The starting design is a 77-residue minibinder directed against a HIT family protein from the Terrabacteria group.

Target sequence: MCLFCRIIHQEIPSYKIYEDEHTYAFLDIFPMSKGHTLVVPKHHSEHVLEASDETIHRCFEVIKIITKHYDEVLKATGYNIVSNVHESSGQSVFHTHFHIIPRYKVDHHLFESFKQVKEQIDLFSLHQDIKL

Starting design: MLPENVRFQLRIIKLRLGLSEEQYERLRNVAERHPDVSYLAPVEKELPDGKMEVHIRFVDKEGNIKEVIKMPRPPLQ

The binder's first helix lies across target Ile7, Ile12, Pro13, Ser14, Tyr15 and Ile29. Binder Leu17, Pro42, Glu44, Val54 and Arg73 gather around target Phe30, and binder Leu76 reaches target Ser92. All structures and outcomes described here are computed, and none has experimental confirmation. Each trial makes substitutions in the best binder so far, called the parent sequence.

## Trial 1: positions 17 and 77

The variant with phenylalanine in place of Leu17 and glycine in place of Gln77 is assessed, and the predicted verdict is detrimental. Leu17 packs against target Phe30, whereas Gln77 only grazes the target near Ser92. No reliable pose emerges, so the cause stays open.

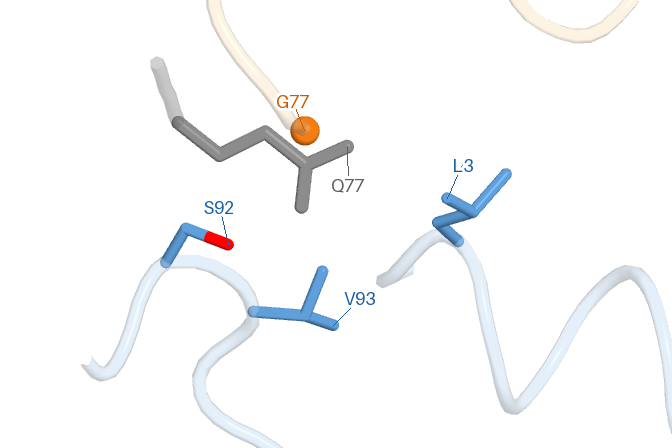
Glycine in place of Gln77, overlaid on the parent pose near target Leu3, Ser92 and Val93, with the old side chain gray, the new orange and target residues blue. Each close-up shows one of several predicted models, with close polar atoms joined by dashes; only those that persist from model to model count as bonds in the text.

## Trial 2: positions 16, 44 and 76

A variant is built with proline in place of Arg16, tyrosine in place of Glu44 and alanine in place of Leu76. It is predicted to be much the weaker binder and cannot be placed with confidence. Arg16 lies against target Ile7, Ile12 and Ile29, and proline may distort its helix.

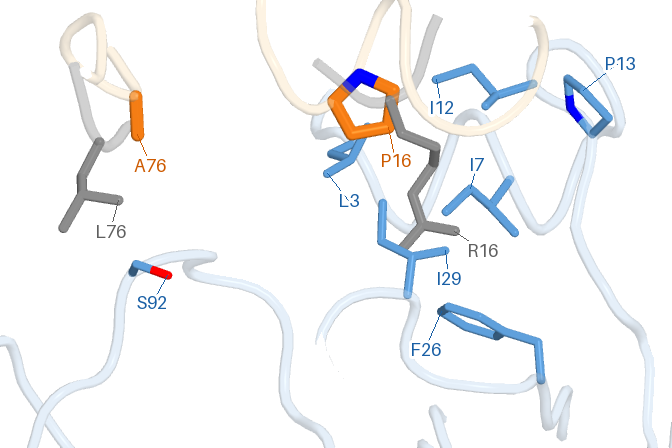
Proline at 16 and alanine at 76, with target Ile7, Ile29 and Ser92.

## Trial 3: positions 8, 16 and 73

The binder receives methionine in place of Phe8, lysine in place of Arg16 and methionine in place of Arg73. The computed outcome is a steep decline, with no dependable pose. Losing the Phe8 ring from target Pro13 and Tyr15 is one possible cause.

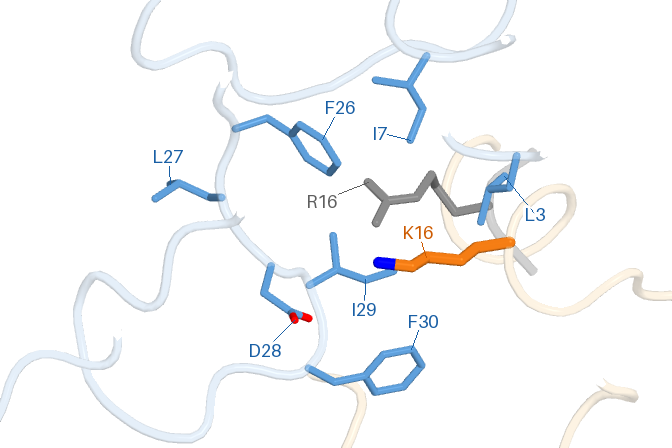
Lysine in place of Arg16, with target Ile7, Phe26 and Ile29.

## Trial 4: positions 42 and 44

With glutamine in place of Pro42 and tyrosine in place of Glu44, the binder is expected to bind about as avidly as the parent sequence. Both new residues still touch target Phe30, and Gln42 trades packing on target Ile29 for a hydrogen bond to its backbone. Small gains elsewhere bring no net benefit, and the starting design remains the parent.

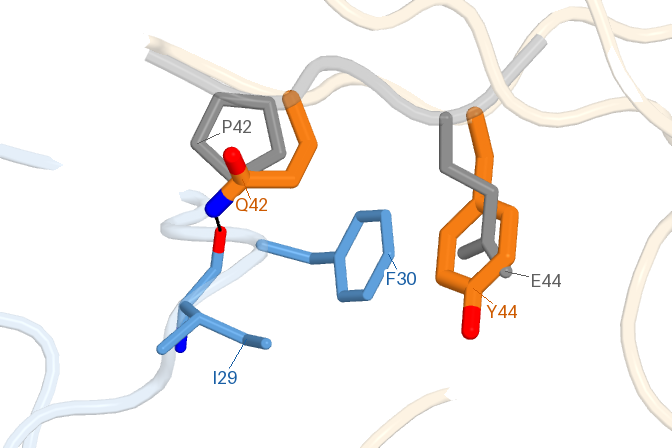
Glutamine at 42 and tyrosine at 44, with target Ile29 and Phe30.

## Trial 5: positions 9 and 12

Aspartate in place of Gln9, together with valine in place of Ile12, is predicted to enhance affinity. Where Gln9 only brushes target Tyr15, Asp9 forms a hydrogen bond, a role suited to a carboxylate. The smaller Val12 keeps target Pro13 and Tyr15 but releases Ser14. The new bond may explain the gain, though it is not tested alone. Both substitutions are carried forward.

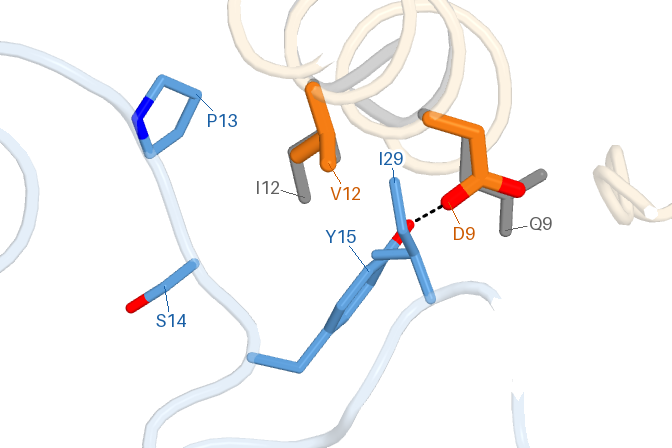
Aspartate at 9 and valine at 12, with target Pro13, Ser14 and Tyr15.

## Trial 6: positions 11, 12 and 38

If glutamate is introduced in place of Arg11, methionine in place of Val12 and valine in place of Ser38, modelled binding weakens sharply. The pose becomes uncertain. Ser38 has no steady target contact, and the longer methionine may crowd the space Val12 fills against target Pro13 and Tyr15.

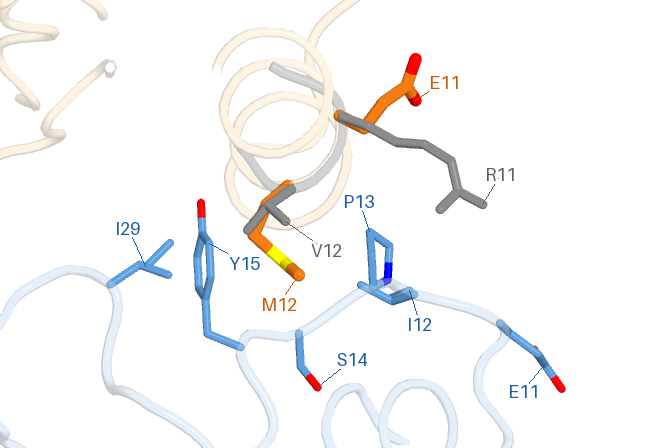
Glutamate at 11 and methionine at 12, overlaid on the parent pose beside target Pro13 and Tyr15.

## Trial 7: positions 9 and 15

For tyrosine in place of Asp9 and alanine in place of Leu15, the computed verdict is strongly detrimental. Tyr9 packs against target Tyr15 without the hydrogen bond. Ala15 still reaches target Ile12 but loses Pro13, as does binder Arg11, so both polar and nonpolar contacts suffer.

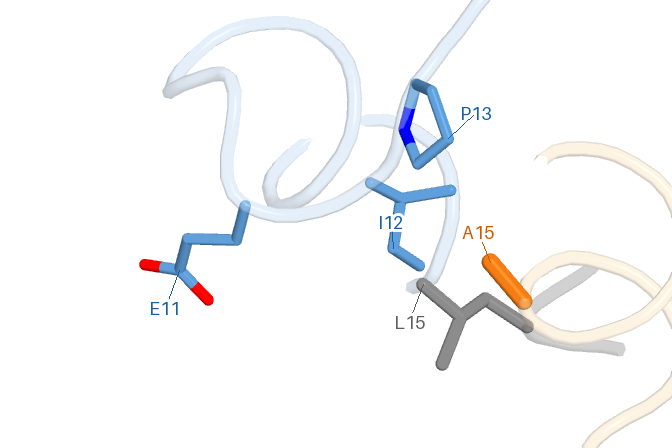
Alanine in place of Leu15, with target Glu11, Ile12 and Pro13.

## Trial 8: positions 42 and 44

The variant carrying phenylalanine in place of Pro42 and isoleucine in place of Glu44 is predicted to bind far more weakly than the parent sequence. Both original residues border target Phe30. Added hydrophobic bulk might seem to suit that ring, but no convincing pose remains to show what happens.

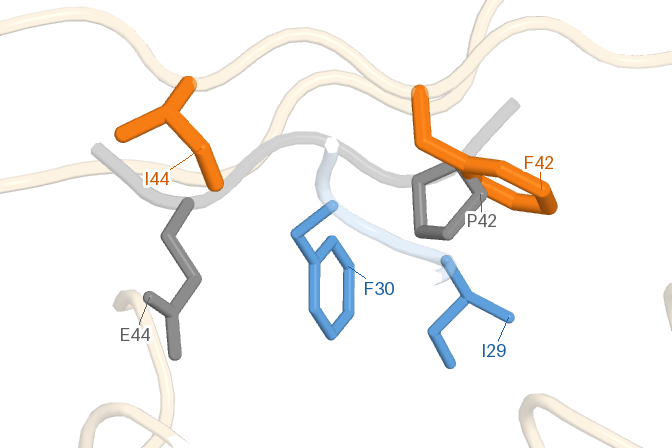
Phenylalanine at 42 and isoleucine at 44, with target Ile29 and Phe30.

## Trial 9: positions 12 and 15

The binder takes serine in place of Val12 and alanine in place of Leu15. The predicted result is a large decline, without a trustworthy pose. Shrinking two residues one helical turn apart probably strips nonpolar cover from target Pro13, which both touch in the parent.

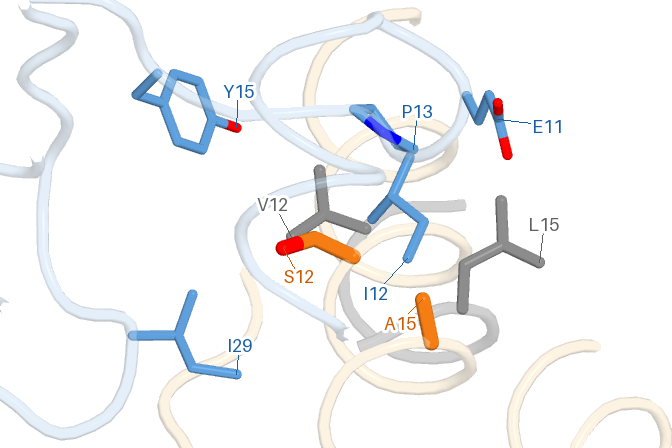
Serine at 12 and alanine at 15, with target Ile12, Pro13 and Tyr15.

## Trial 10: positions 9 and 15

With valine in place of Asp9 and isoleucine in place of Leu15, the binder is expected to bind much less avidly than the parent sequence. Its placement is unresolved. Valine's side chain cannot hydrogen-bond to target Tyr15, and both new residues branch at the beta carbon, which helices tend to disfavor.

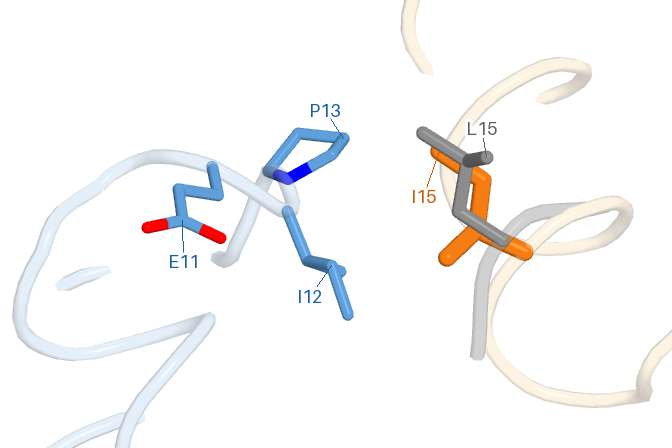
Isoleucine in place of Leu15, with target Glu11, Ile12 and Pro13.

## Trial 11: positions 9 and 11

Isoleucine in place of Asp9, with serine in place of Arg11, is computed to reduce affinity. Ile9 exchanges the hydrogen bond to target Tyr15 for packing, and the short Ser11 scarcely reaches target Pro13. Binder Val12 also shifts from target Tyr15 to Ile29.

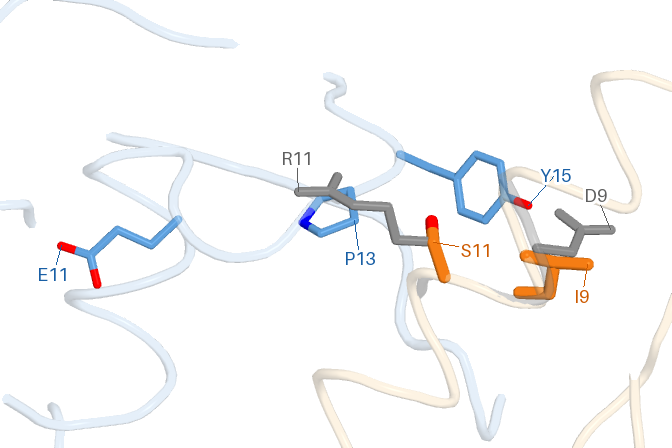
Isoleucine at 9 and serine at 11, with target Pro13 and Tyr15.

## Trial 12: positions 15, 42 and 73

If phenylalanine is introduced in place of Leu15, serine in place of Pro42 and methionine in place of Arg73, predicted binding stays about the same. Phe15 preserves contact with target Ile12 and Pro13, Ser42 hydrogen-bonds to the backbone of target Ile29, and Met73 firms up a marginal contact with target Phe30. The parent sequence is kept.

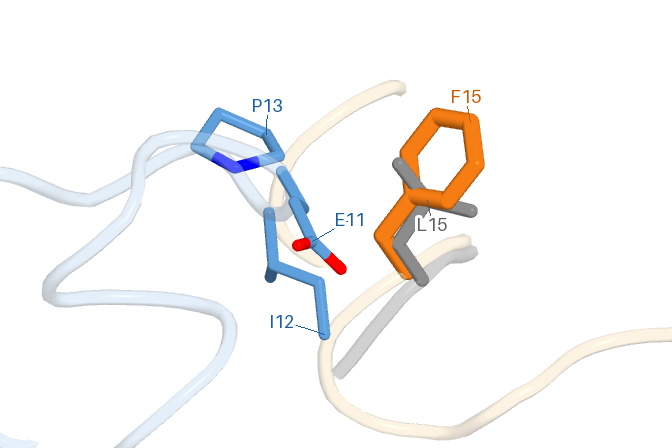
Phenylalanine in place of Leu15, with target Glu11, Ile12 and Pro13.

## Trial 13: positions 16 and 51

The variant with glutamine in place of Arg16 and serine in place of Lys51 is assessed, and the predicted verdict is beneficial. Gln16 gives up target Ile12 but keeps Ile7 and Ile29, and its amide hydrogen-bonds to the backbone of target Pro13. A neutral polar group plausibly suits this greasy patch better than a charge. Position 51 makes no steady contact before or after, though an indirect effect remains possible. Both substitutions enter the parent sequence.

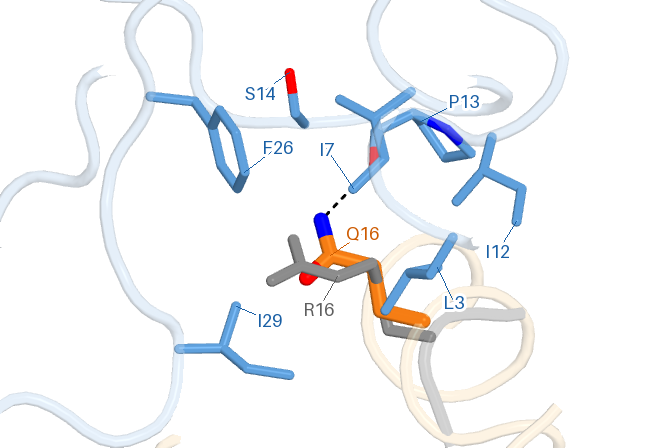
Glutamine in place of Arg16, with target Ile7, Pro13 and Ile29.

## Trial 14: positions 11, 24 and 42

A variant is built with glutamate in place of Arg11, phenylalanine in place of Tyr24 and leucine in place of Pro42. It is modelled as the stronger binder, and all three are retained. Glu11 still rests on target Pro13, and position 24 stays off the interface. Leu42 keeps target Ile29 and Phe30, perhaps fitting them more snugly, while binder Arg73 regains packing on Phe30. The contacts do not single out a cause.

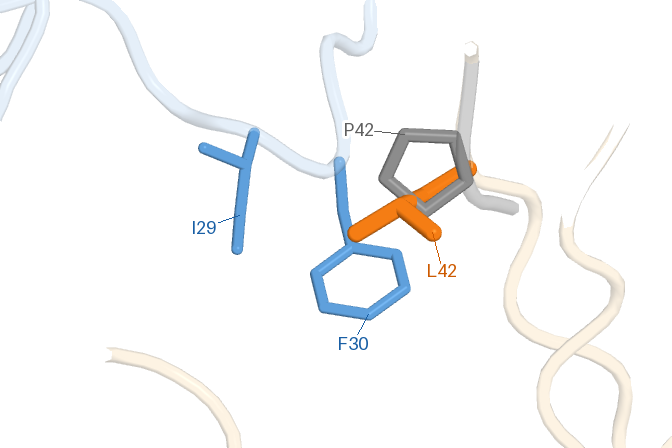
Leucine in place of Pro42, with target Ile29 and Phe30.

## Trial 15: positions 8 and 42

The binder receives leucine in place of Phe8 and methionine in place of Leu42. The computed outcome is a decline. Phe8 spans target Pro13, Ser14 and Tyr15, whereas Leu8 touches only Tyr15. Met42 keeps the contacts of Leu42, making the missing ring the likelier cause.

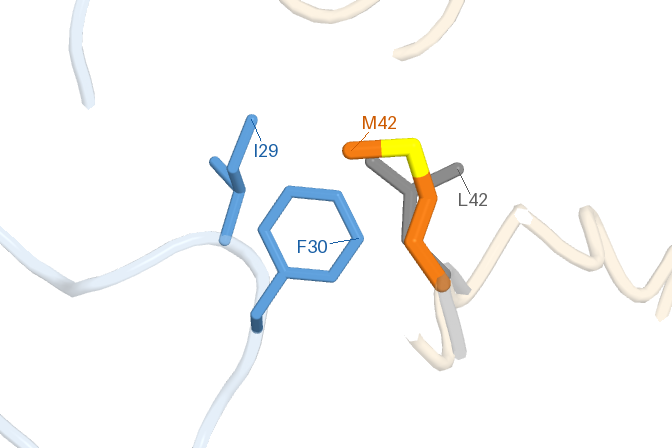
Methionine in place of Leu42, with target Ile29 and Phe30.

## Trial 16: positions 9 and 15

With glutamate in place of Asp9 and isoleucine in place of Leu15, the binder is predicted to bind far less avidly than the parent sequence. Glu9 keeps the charge but loses the hydrogen bond to target Tyr15, suggesting that length matters. Ile15 holds its contacts, yet binder Phe8 loses target Ser14 and binder Gln16 loses target Ile7.

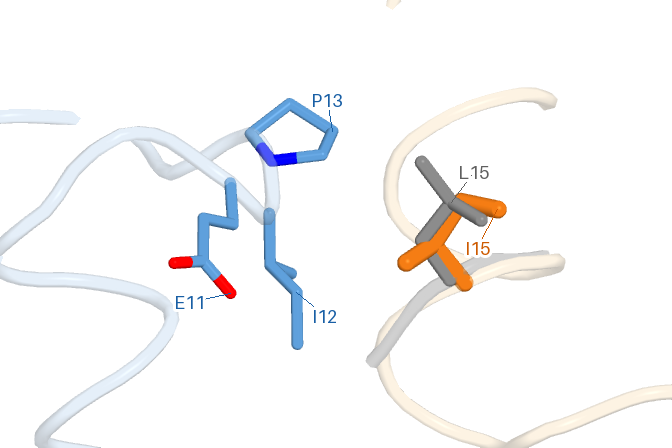
Isoleucine in place of Leu15, with target Glu11, Ile12 and Pro13.

## What the target favors

The best design comes from trial 14 and combines Asp9, Glu11, Val12, Gln16, Phe24, Leu42 and Ser51. Its modelled interface is confident, and it is predicted to bind far better than the starting design.

Final design: MLPENVRFDLEVIKLQLGLSEEQFERLRNVAERHPDVSYLALVEKELPDGSMEVHIRFVDKEGNIKEVIKMPRPPLQ

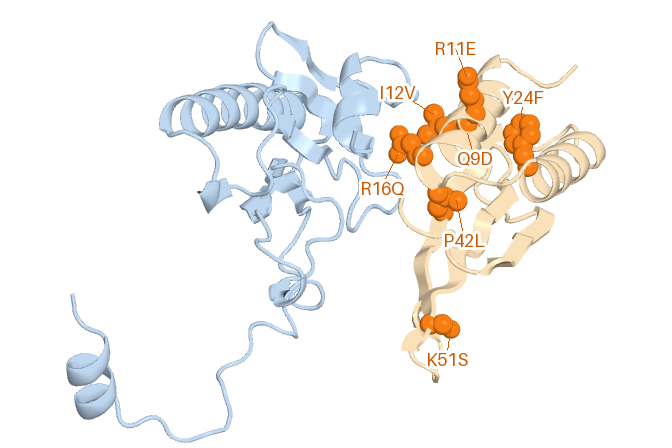
The final complex, with the target pale blue, the binder pale orange and side chains that differ from the start as orange spheres.

Because substitutions always come in groups, individual preferences are inferences. Around target Pro13, the predictions favor an aromatic ring at binder position 8, a side chain of some length at 11, compact valine at 12 and leucine at 15, where phenylalanine appears tolerated. They also favor two hydrogen bonds, from Asp9 to target Tyr15 and from Gln16 to the target Pro13 backbone. Target Phe30 is enclosed by binder Leu17, Leu42, Glu44, Val54 and Arg73, with 42 also accepting some polar residues, while binder Leu76 covers target Ser92.

The predictions argue against replacing Phe8 or Asp9, methionine or serine at 12, alanine or isoleucine at 15, proline within the first helix, and phenylalanine at 42 paired with isoleucine at 44.